The target is the cytochrome C biogenesis protein from Burkholderiales.

Target sequence: MTTTVDSAGDADRLAALMVERCLAACVQVQQITAHYRWQAALHRDVEWRLTCKTAMDRVDALLAALAEEHPYDLPQLLVQTARAELRYAQWVNEQTRPPAQSLAGTRASKAASGSSGRPNR

Starting minibinder: GRYFTEEDVIEFLERNGIYDMSRDEIEEVAEAANEEAEENDEESSDYIFLYVLTSDFGYIVEIEV

Predicted structure:
């Protein structure tokens, strides 16, 4: 039994869906191999790990979508808040604004333009 | 208007699992949140803190599956 996604095809499908729905700015897919002891036996599993980069206000929606699309086969999720370089964090925020409905209730245009006075705007 | 204290920021950070911010930075968040609230006094406190943390301090979330 795998503790992550158990095929490359399923991993790619989930990754594309999270980006398409603006739930993640980027999803990185890695093949991993787990070696572990369980019930007095050694095990080796090949699995596919997805690492999603998203904004703080999108976490609940992303987790709900993951549960809906792959509800009980998904492993225990690891959620980490991290400090990133400011331009990267701005890009992540820009790519994760909820479609259409969020424009009225967010400051997506301010976030998309980044900090005023930044050279790369 | 609305006024956010450093304790309000600390409570928000703890609810969101953020423990790596210095006291000086927590003070800066409160100041930025109060400035933002003057411009957007109808937004929730949670939204204002999320905005400030993202736009000024570069916080994102990484989810591993």
């Amino acid at each position: 039994m795998t503790t992550t996604v158990d095929s490359a095809g399923d991993a790619d499908r989930l990754a594309a869906l999270m980006v398409e729905r603006c739930l993640a700015a980027c999803v990185q897919v890695q093949q991993i191999t787990a070696h572990y002891r369980w019930q007095a036996a050694l095990h080796r599993d090949v699995e596919w790990r997805l690492t999603c980069k998203t904004a703080m206000d999108r976490v609940d929606a992303l987790l709900a979508a993951l549960a809906e699309e792959h509800p009980y086969d998904l492993p225990q999720l690891l959620v980490q808040t991290a400090r990133a370089e400011l331009r990267y964090a701005q890009w992540v925020n820009e790519q994760t604004r909820p479609p259409a409905q969020s424009l009225a209730g967010t400051r997506a245009s301010k976030a998309a333009s980044g900090s005023s006075g930044r050279p790369n705007r | 208007g609305r006024y956010f204290t450093e304790e309000d920021v600390i409570e928000f950070l703890e609810r969101n699992g953020i423990y790596d911010m210095s006291r000086d930075e927590i003070e800066e968040v409160a100041e930025a949140a109060n400035e933002e609230a003057e411009e957007n006094d109808e937004e929730s406190s949670d939204y204002i803190f999320l905005y400030v943390l993202t736009s000024d301090f570069g916080y994102i979330v990484e989810i591993e599956v």

All structures and changes in binding described here are computational predictions, not laboratory measurements.

## Positions 16 and 55

What do p.Asn16Gln and p.Ser55Ala do to the binder? Asn16, in helix 1, rests against the target's Met56, while Ser55, in helix 3, hydrogen-bonds through its backbone to target Gln90.

The mutant ranks better and becomes the current lead. Gln16 only grazes Met56, and Ala55 keeps the backbone bond. Binder Tyr47, Tyr51 and Thr54 gain contacts with target Asp57, Arg97 and Ala55, respectively. Helix 3 may sit more snugly, though neither substitution can be credited alone.

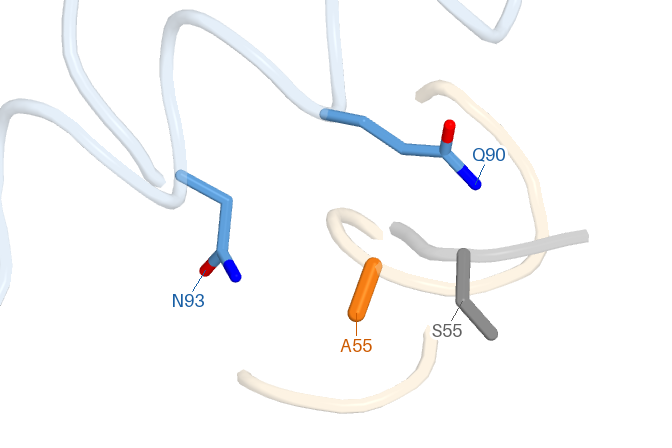
p.Ser55Ala near target Gln90 and Asn93, with the old side chain gray, the new one orange and target residues blue. Each close-up shows one of several predicted models, with close polar atoms joined by dashes; the text follows the consensus of the predictions, so the two can differ.

## Positions 54 and 62

How does p.Thr54Tyr fare with p.Glu62Gln? Thr54 touches target Ala55 and Asn93 and hydrogen-bonds to Met56's backbone. Glu62, on the binder's strand, lies against target Thr51 and Lys53, forming a salt bridge with the lysine.

The pair ranks far worse. Tyr54 hydrogen-bonds to Asn93 but loses its other partners, and neighboring helix 3 contacts disappear. Gln62 keeps its packing without the salt bridge. Either loss could be responsible.

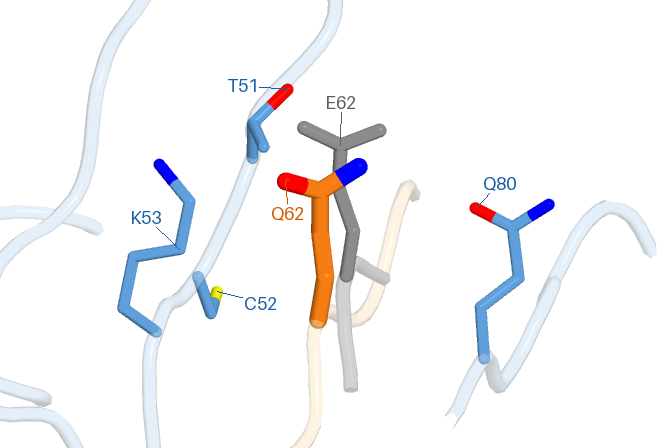
p.Glu62Gln beside target Thr51, Lys53 and Gln80.

## Isoleucine at 62

What if p.Glu62Ile alone replaces the acid facing target Lys53?

This is expected to hurt badly, and the binder can no longer be placed reliably. Isoleucine generally suits strands, but it cannot pair with lysine's positive charge, which probably matters more here.

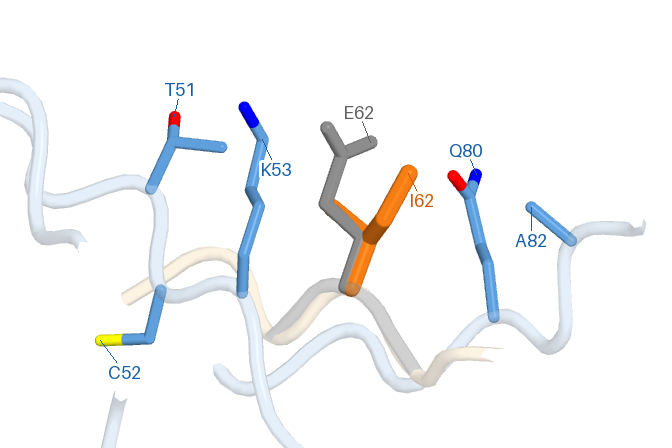
p.Glu62Ile among target Thr51, Lys53, Gln80 and Ala82.

## Two tyrosines

How do p.Phe57Tyr and p.Glu62Tyr compare with the current lead? Phe57, ending helix 3, makes a backbone hydrogen bond to target Arg83, and Glu62 pairs with target Lys53.

The mutant is a far poorer predicted binder, with no dependable docking arrangement. The missing salt bridge is again a suspect, although Tyr57 may contribute.

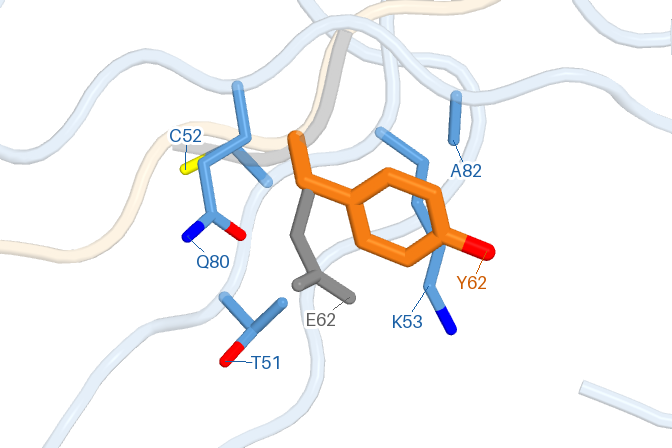
p.Glu62Tyr with target Thr51, Lys53, Gln80 and Ala82.

## Positions 18 and 63

What comes of p.Ile18Phe plus p.Ile63His? Ile18, in a loop, brushes target Met56 and Thr81. Ile63, on the strand, nestles among target Leu62, Leu63 and Val79.

The combination underperforms in silico. Phe18 makes fuller contact with both neighbors, and binder Tyr47 gains a hydrogen bond to target Arg97, but His63 loses Leu62. Putting a polar ring in a hydrophobic patch plausibly outweighs the gains.

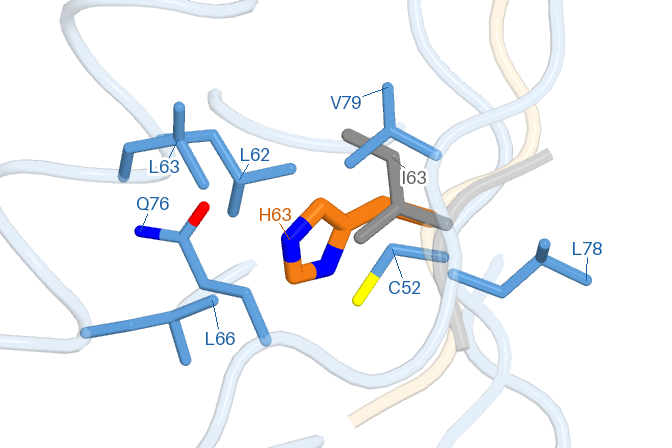
p.Ile63His near target Leu62, Leu63 and Val79.

## Positions 61 and 63

What about two hydrophobic swaps, p.Val61Trp and p.Ile63Leu? Val61 touches target Met56 and Val59, beside Ile63's patch. Their backbones pair with target Thr54 and Cys52, respectively.

This mutant ranks far worse and yields no trustworthy complex. Tryptophan may be too bulky, and both substitutions remove the beta-branched side chains that favor a strand.

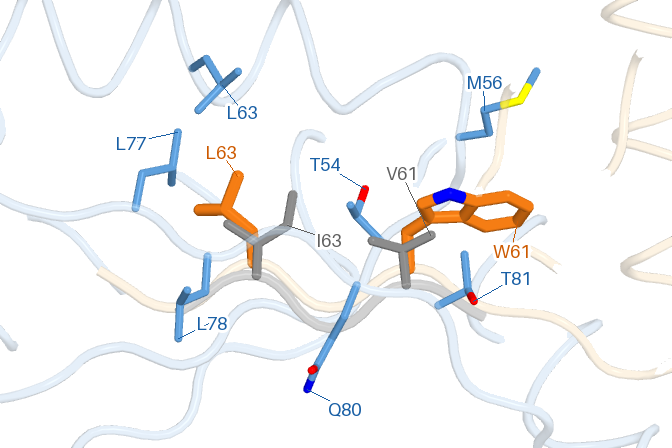
p.Val61Trp and p.Ile63Leu with target Thr54, Met56, Leu63 and Leu77.

## Tyrosine at 64

How does the strand respond to p.Glu64Tyr? Glu64 forms a salt bridge with target Arg49 and meets target Leu78 through both packing and a backbone hydrogen bond.

The result is expected to be a much weaker binder, and its position on the target is uncertain. Tyrosine may give up the salt bridge without placing a useful polar contact in return.

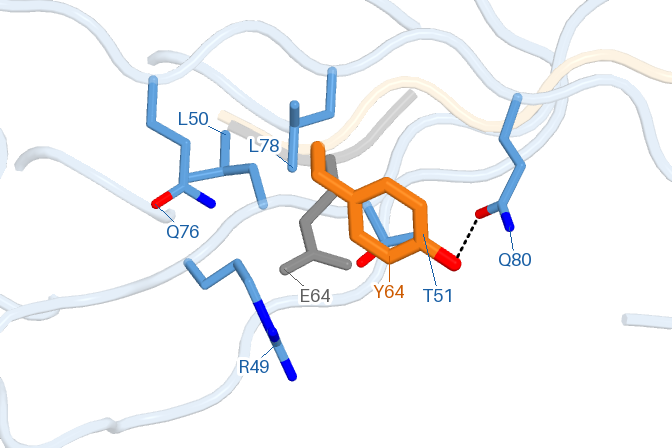
p.Glu64Tyr beside target Arg49, Thr51 and Leu78.

## Phenylalanine at 54

What does p.Thr54Phe do where threonine touches target Ala55 and Asn93 and bonds to Met56's backbone?

It underperforms severely in silico. Phe54 contacts target Ala55, Asp57 and Asn93, but the hydrogen bond is gone, and binder Tyr47, Tyr51 and Tyr59 lose contacts. As with tyrosine, a large ring seems to unsettle a site suited to a small hydroxyl-bearing residue.

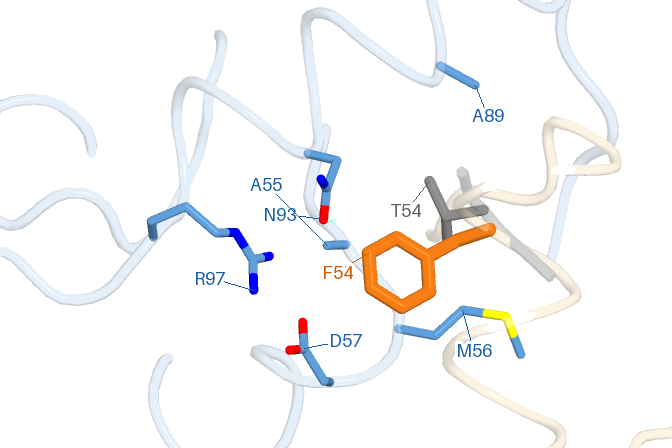
p.Thr54Phe among target Ala55, Met56, Asp57 and Asn93.

## Lysine at 62

What happens when p.Glu62Lys reverses the charge opposite target Lys53?

The mutant ranks far worse, with no convincing bound arrangement. Repulsion between the two lysines probably compounds the loss of the salt bridge.

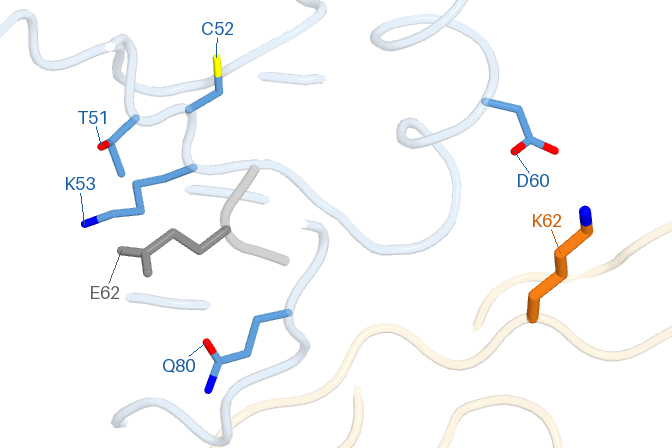
p.Glu62Lys overlaid on the earlier complex, near target Thr51, Lys53 and Gln80.

## Positions 59 and 60

Does it matter if two strand neighbors trade places through p.Tyr59Ile and p.Ile60Tyr? Tyr59 touches target Met56, Thr81 and Arg83, while Ile60 sits against target Ala84, Tyr88, Ala89 and Val92.

The exchange is expected to hurt. Ile59 retains only Met56. Tyr60 reaches target Lys53 and Ala82 but leaves Ala89 and Val92, suggesting that the original shapes fit these surfaces better.

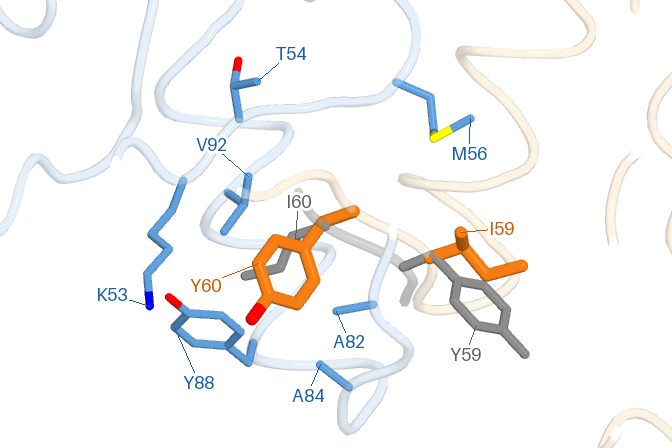
p.Tyr59Ile and p.Ile60Tyr near target Met56, Tyr88 and Val92, with the old binder overlaid on the new complex.

## Positions 20 and 64

Where do p.Asp20Val and p.Glu64Ala take the design? Asp20, in a loop, skims target Arg83, and Glu64 engages target Arg49 and Leu78.

They give a much poorer predicted binder whose placement is unresolved. Alanine has no polar side chain to replace the salt bridge, a plausible cause, though Val20's effect cannot be separated.

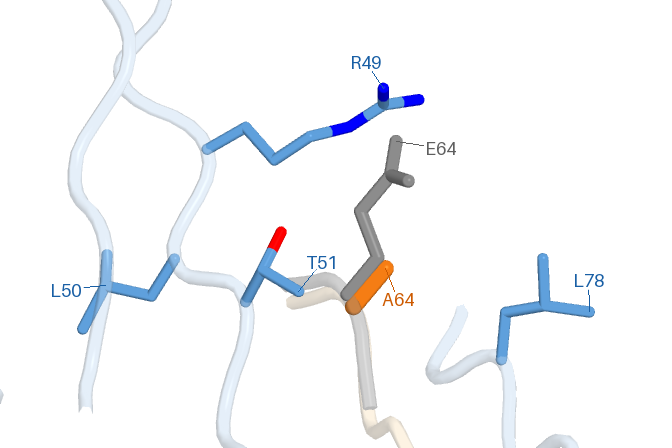
p.Glu64Ala with target Arg49, Thr51 and Leu78.

## Two lysines

What if p.Glu62Lys and p.Glu64Lys replace the partners of target Lys53 and Arg49 together?

The double reversal ranks far worse, and no reliable complex emerges. Lys62 was already very costly alone, presumably through repulsion, so this says little about Lys64.

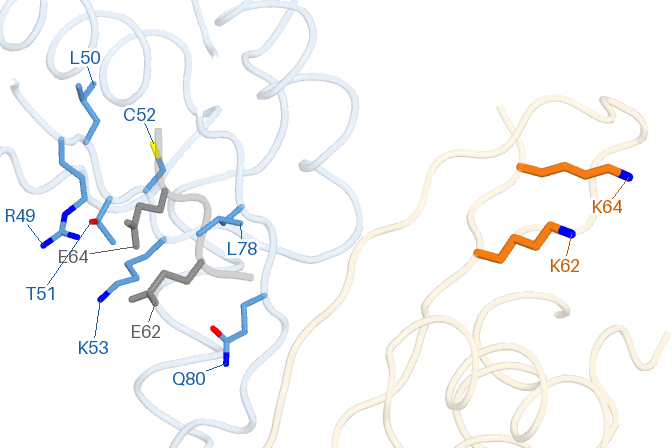
p.Glu62Lys and p.Glu64Lys overlaid on the earlier complex, near target Arg49 and Lys53.

## Positions 27 and 64

How does p.Glu27Arg perform with p.Glu64His? Glu27, in helix 2, has no lasting contact with the target, whereas Glu64 meets its Arg49 and Leu78.

This mutant outperforms the current lead in silico, and both substitutions carry forward. His64 gives up Arg49 but keeps Leu78 and hydrogen-bonds to target Thr51 and Gln80. Those bonds may compensate for the salt bridge. Arg27 finds no consistent partner, although an indirect contribution remains possible.

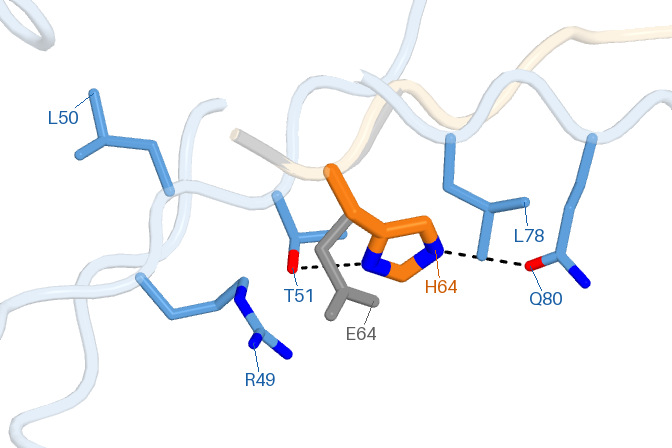
p.Glu64His among target Arg49, Thr51, Leu78 and Gln80.

## Positions 18 and 62

What follows from p.Ile18Arg and p.Glu62Gly? Ile18 now just brushes target Met56, and Glu62 still pairs with target Lys53.

A much weaker binder is expected, with no clear docking position. Glycine removes the charge and may loosen the strand, while arginine could be unwelcome beside methionine.

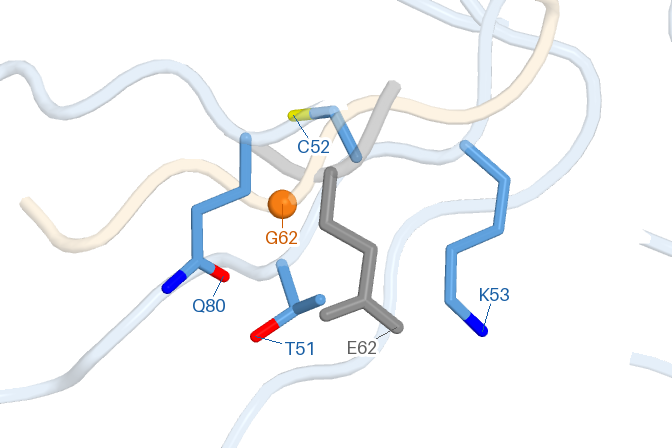
p.Glu62Gly beside target Thr51, Lys53 and Gln80.

## Positions 39 and 55

What is the effect of p.Glu39Lys with the reversion p.Ala55Ser? Glu39, in helix 2, has no regular target partner, and Ala55 lightly touches target Leu86, Gln90 and Asn93.

The pair ranks far worse. Lys39 remains unengaged, and Ser55 makes a backbone hydrogen bond to Gln90. These contacts do not explain the drop.

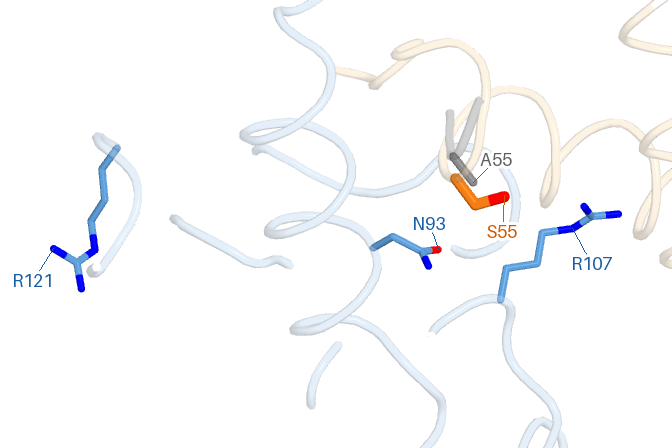
p.Ala55Ser with target Asn93, Arg107 and Arg121.

## Aspartate at 25

What does p.Glu25Asp do by shortening the helix 2 acid that forms a salt bridge with target Arg83?

It is expected to hurt greatly. Asp25 loses the bridge, and binder Leu50, Tyr51 and Thr54 lose packing contacts too. The charge is unchanged, so reach appears to matter.

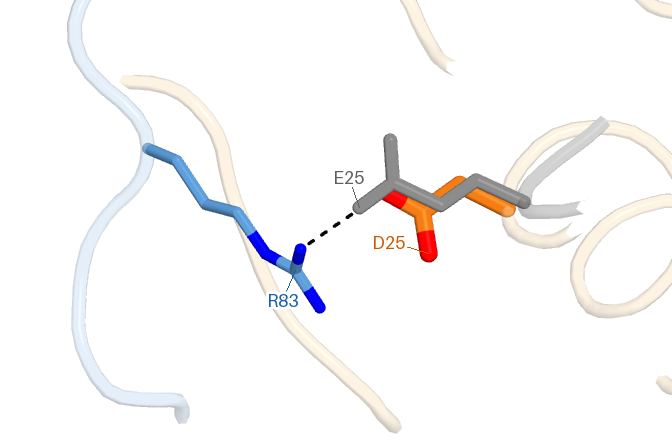
p.Glu25Asp and target Arg83, with the old binder overlaid on the new complex.

## Glutamine at 56

How does p.Asp56Gln play out at a helix 3 position that only grazes target Leu86?

The mutant is a better predicted binder and becomes the current lead. Gln56 touches Leu86 just as lightly, so contacts offer no explanation. Glutamine's greater preference for helices is one possibility.

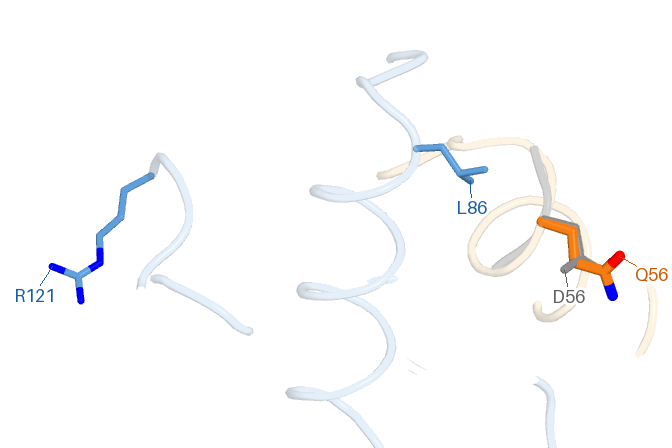
p.Asp56Gln with target Leu86 and Arg121.

## Positions 40 and 47

What do p.Asn40His and p.Tyr47Glu bring? Asn40, in a loop, has no persistent target contact, while Tyr47 leans on target Asp57 and hydrogen-bonds to it.

The mutant ranks about the same and is not carried forward. Glu47 loses Asp57, but His40 meets target Arg107, which also gains a salt bridge with binder Glu43. Gains and losses may cancel.

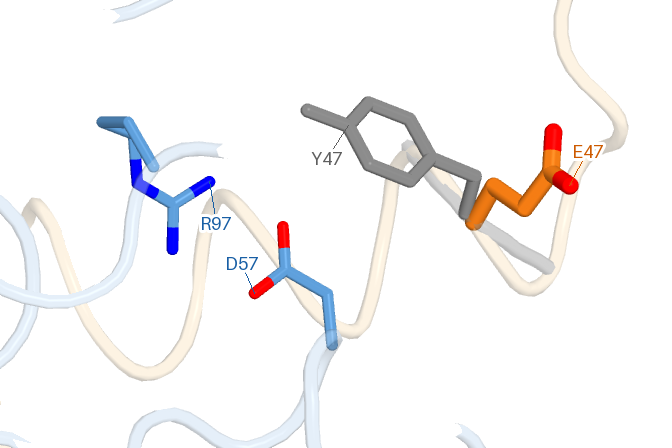
p.Tyr47Glu near target Asp57 and Arg97.

## Glutamine at 25

What if p.Glu25Gln keeps the length of target Arg83's partner but removes its charge?

It ranks worse. Gln25 makes only glancing contact with Arg83, and a new contact between binder Val65 and target Pro75 apparently cannot compensate. Together with the aspartate mutant, this suggests that both charge and length count.

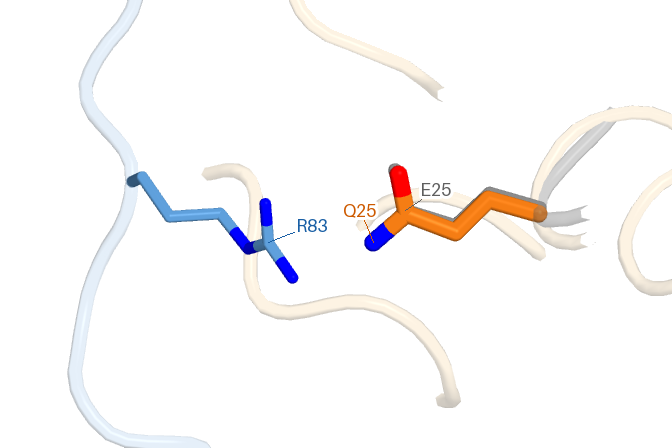
p.Glu25Gln beside target Arg83.

## What the predictions favor

The best design carries p.Asn16Gln, p.Glu27Arg, p.Ser55Ala, p.Asp56Gln and p.Glu64His. It ranks far better than the start, and its interface is predicted with confidence.

Final sequence: GRYFTEEDVIEFLERQGIYDMSRDEIREVAEAANEEAEENDEESSDYIFLYVLTAQFGYIVEIHV

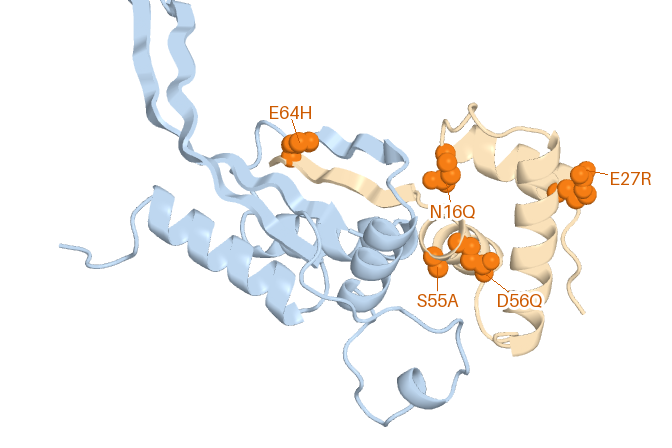
The final complex, with the target pale blue, the binder pale orange and side chains that differ from the start as orange spheres.

The predictions favor a binder whose strand, residues 59 to 65, pairs its backbone with target strands on both sides. Its best-ranked hydrophobic pattern is Tyr59 against target Met56, Thr81 and Arg83, Ile60 against Tyr88, Ala89 and Val92, Val61 against Met56 and Val59, and Ile63 against Leu62, Leu63 and Val79. Mutants that reshape these residues rank worse, though all carry paired substitutions.

Glutamate is favored at binder positions 62 and 25, facing target Lys53 and Arg83. Position 64 can do without an acid when histidine supplies a hydrogen bond to target Thr51. In helix 3, the predictions prefer small, hydrogen-bonding Thr54 and glutamine at 56, with less direct support for alanine at 55.

They argue against removing or reversing the charge at binder position 62, shortening or neutralizing Glu25, placing an aromatic ring at 54, and putting tyrosine at 64.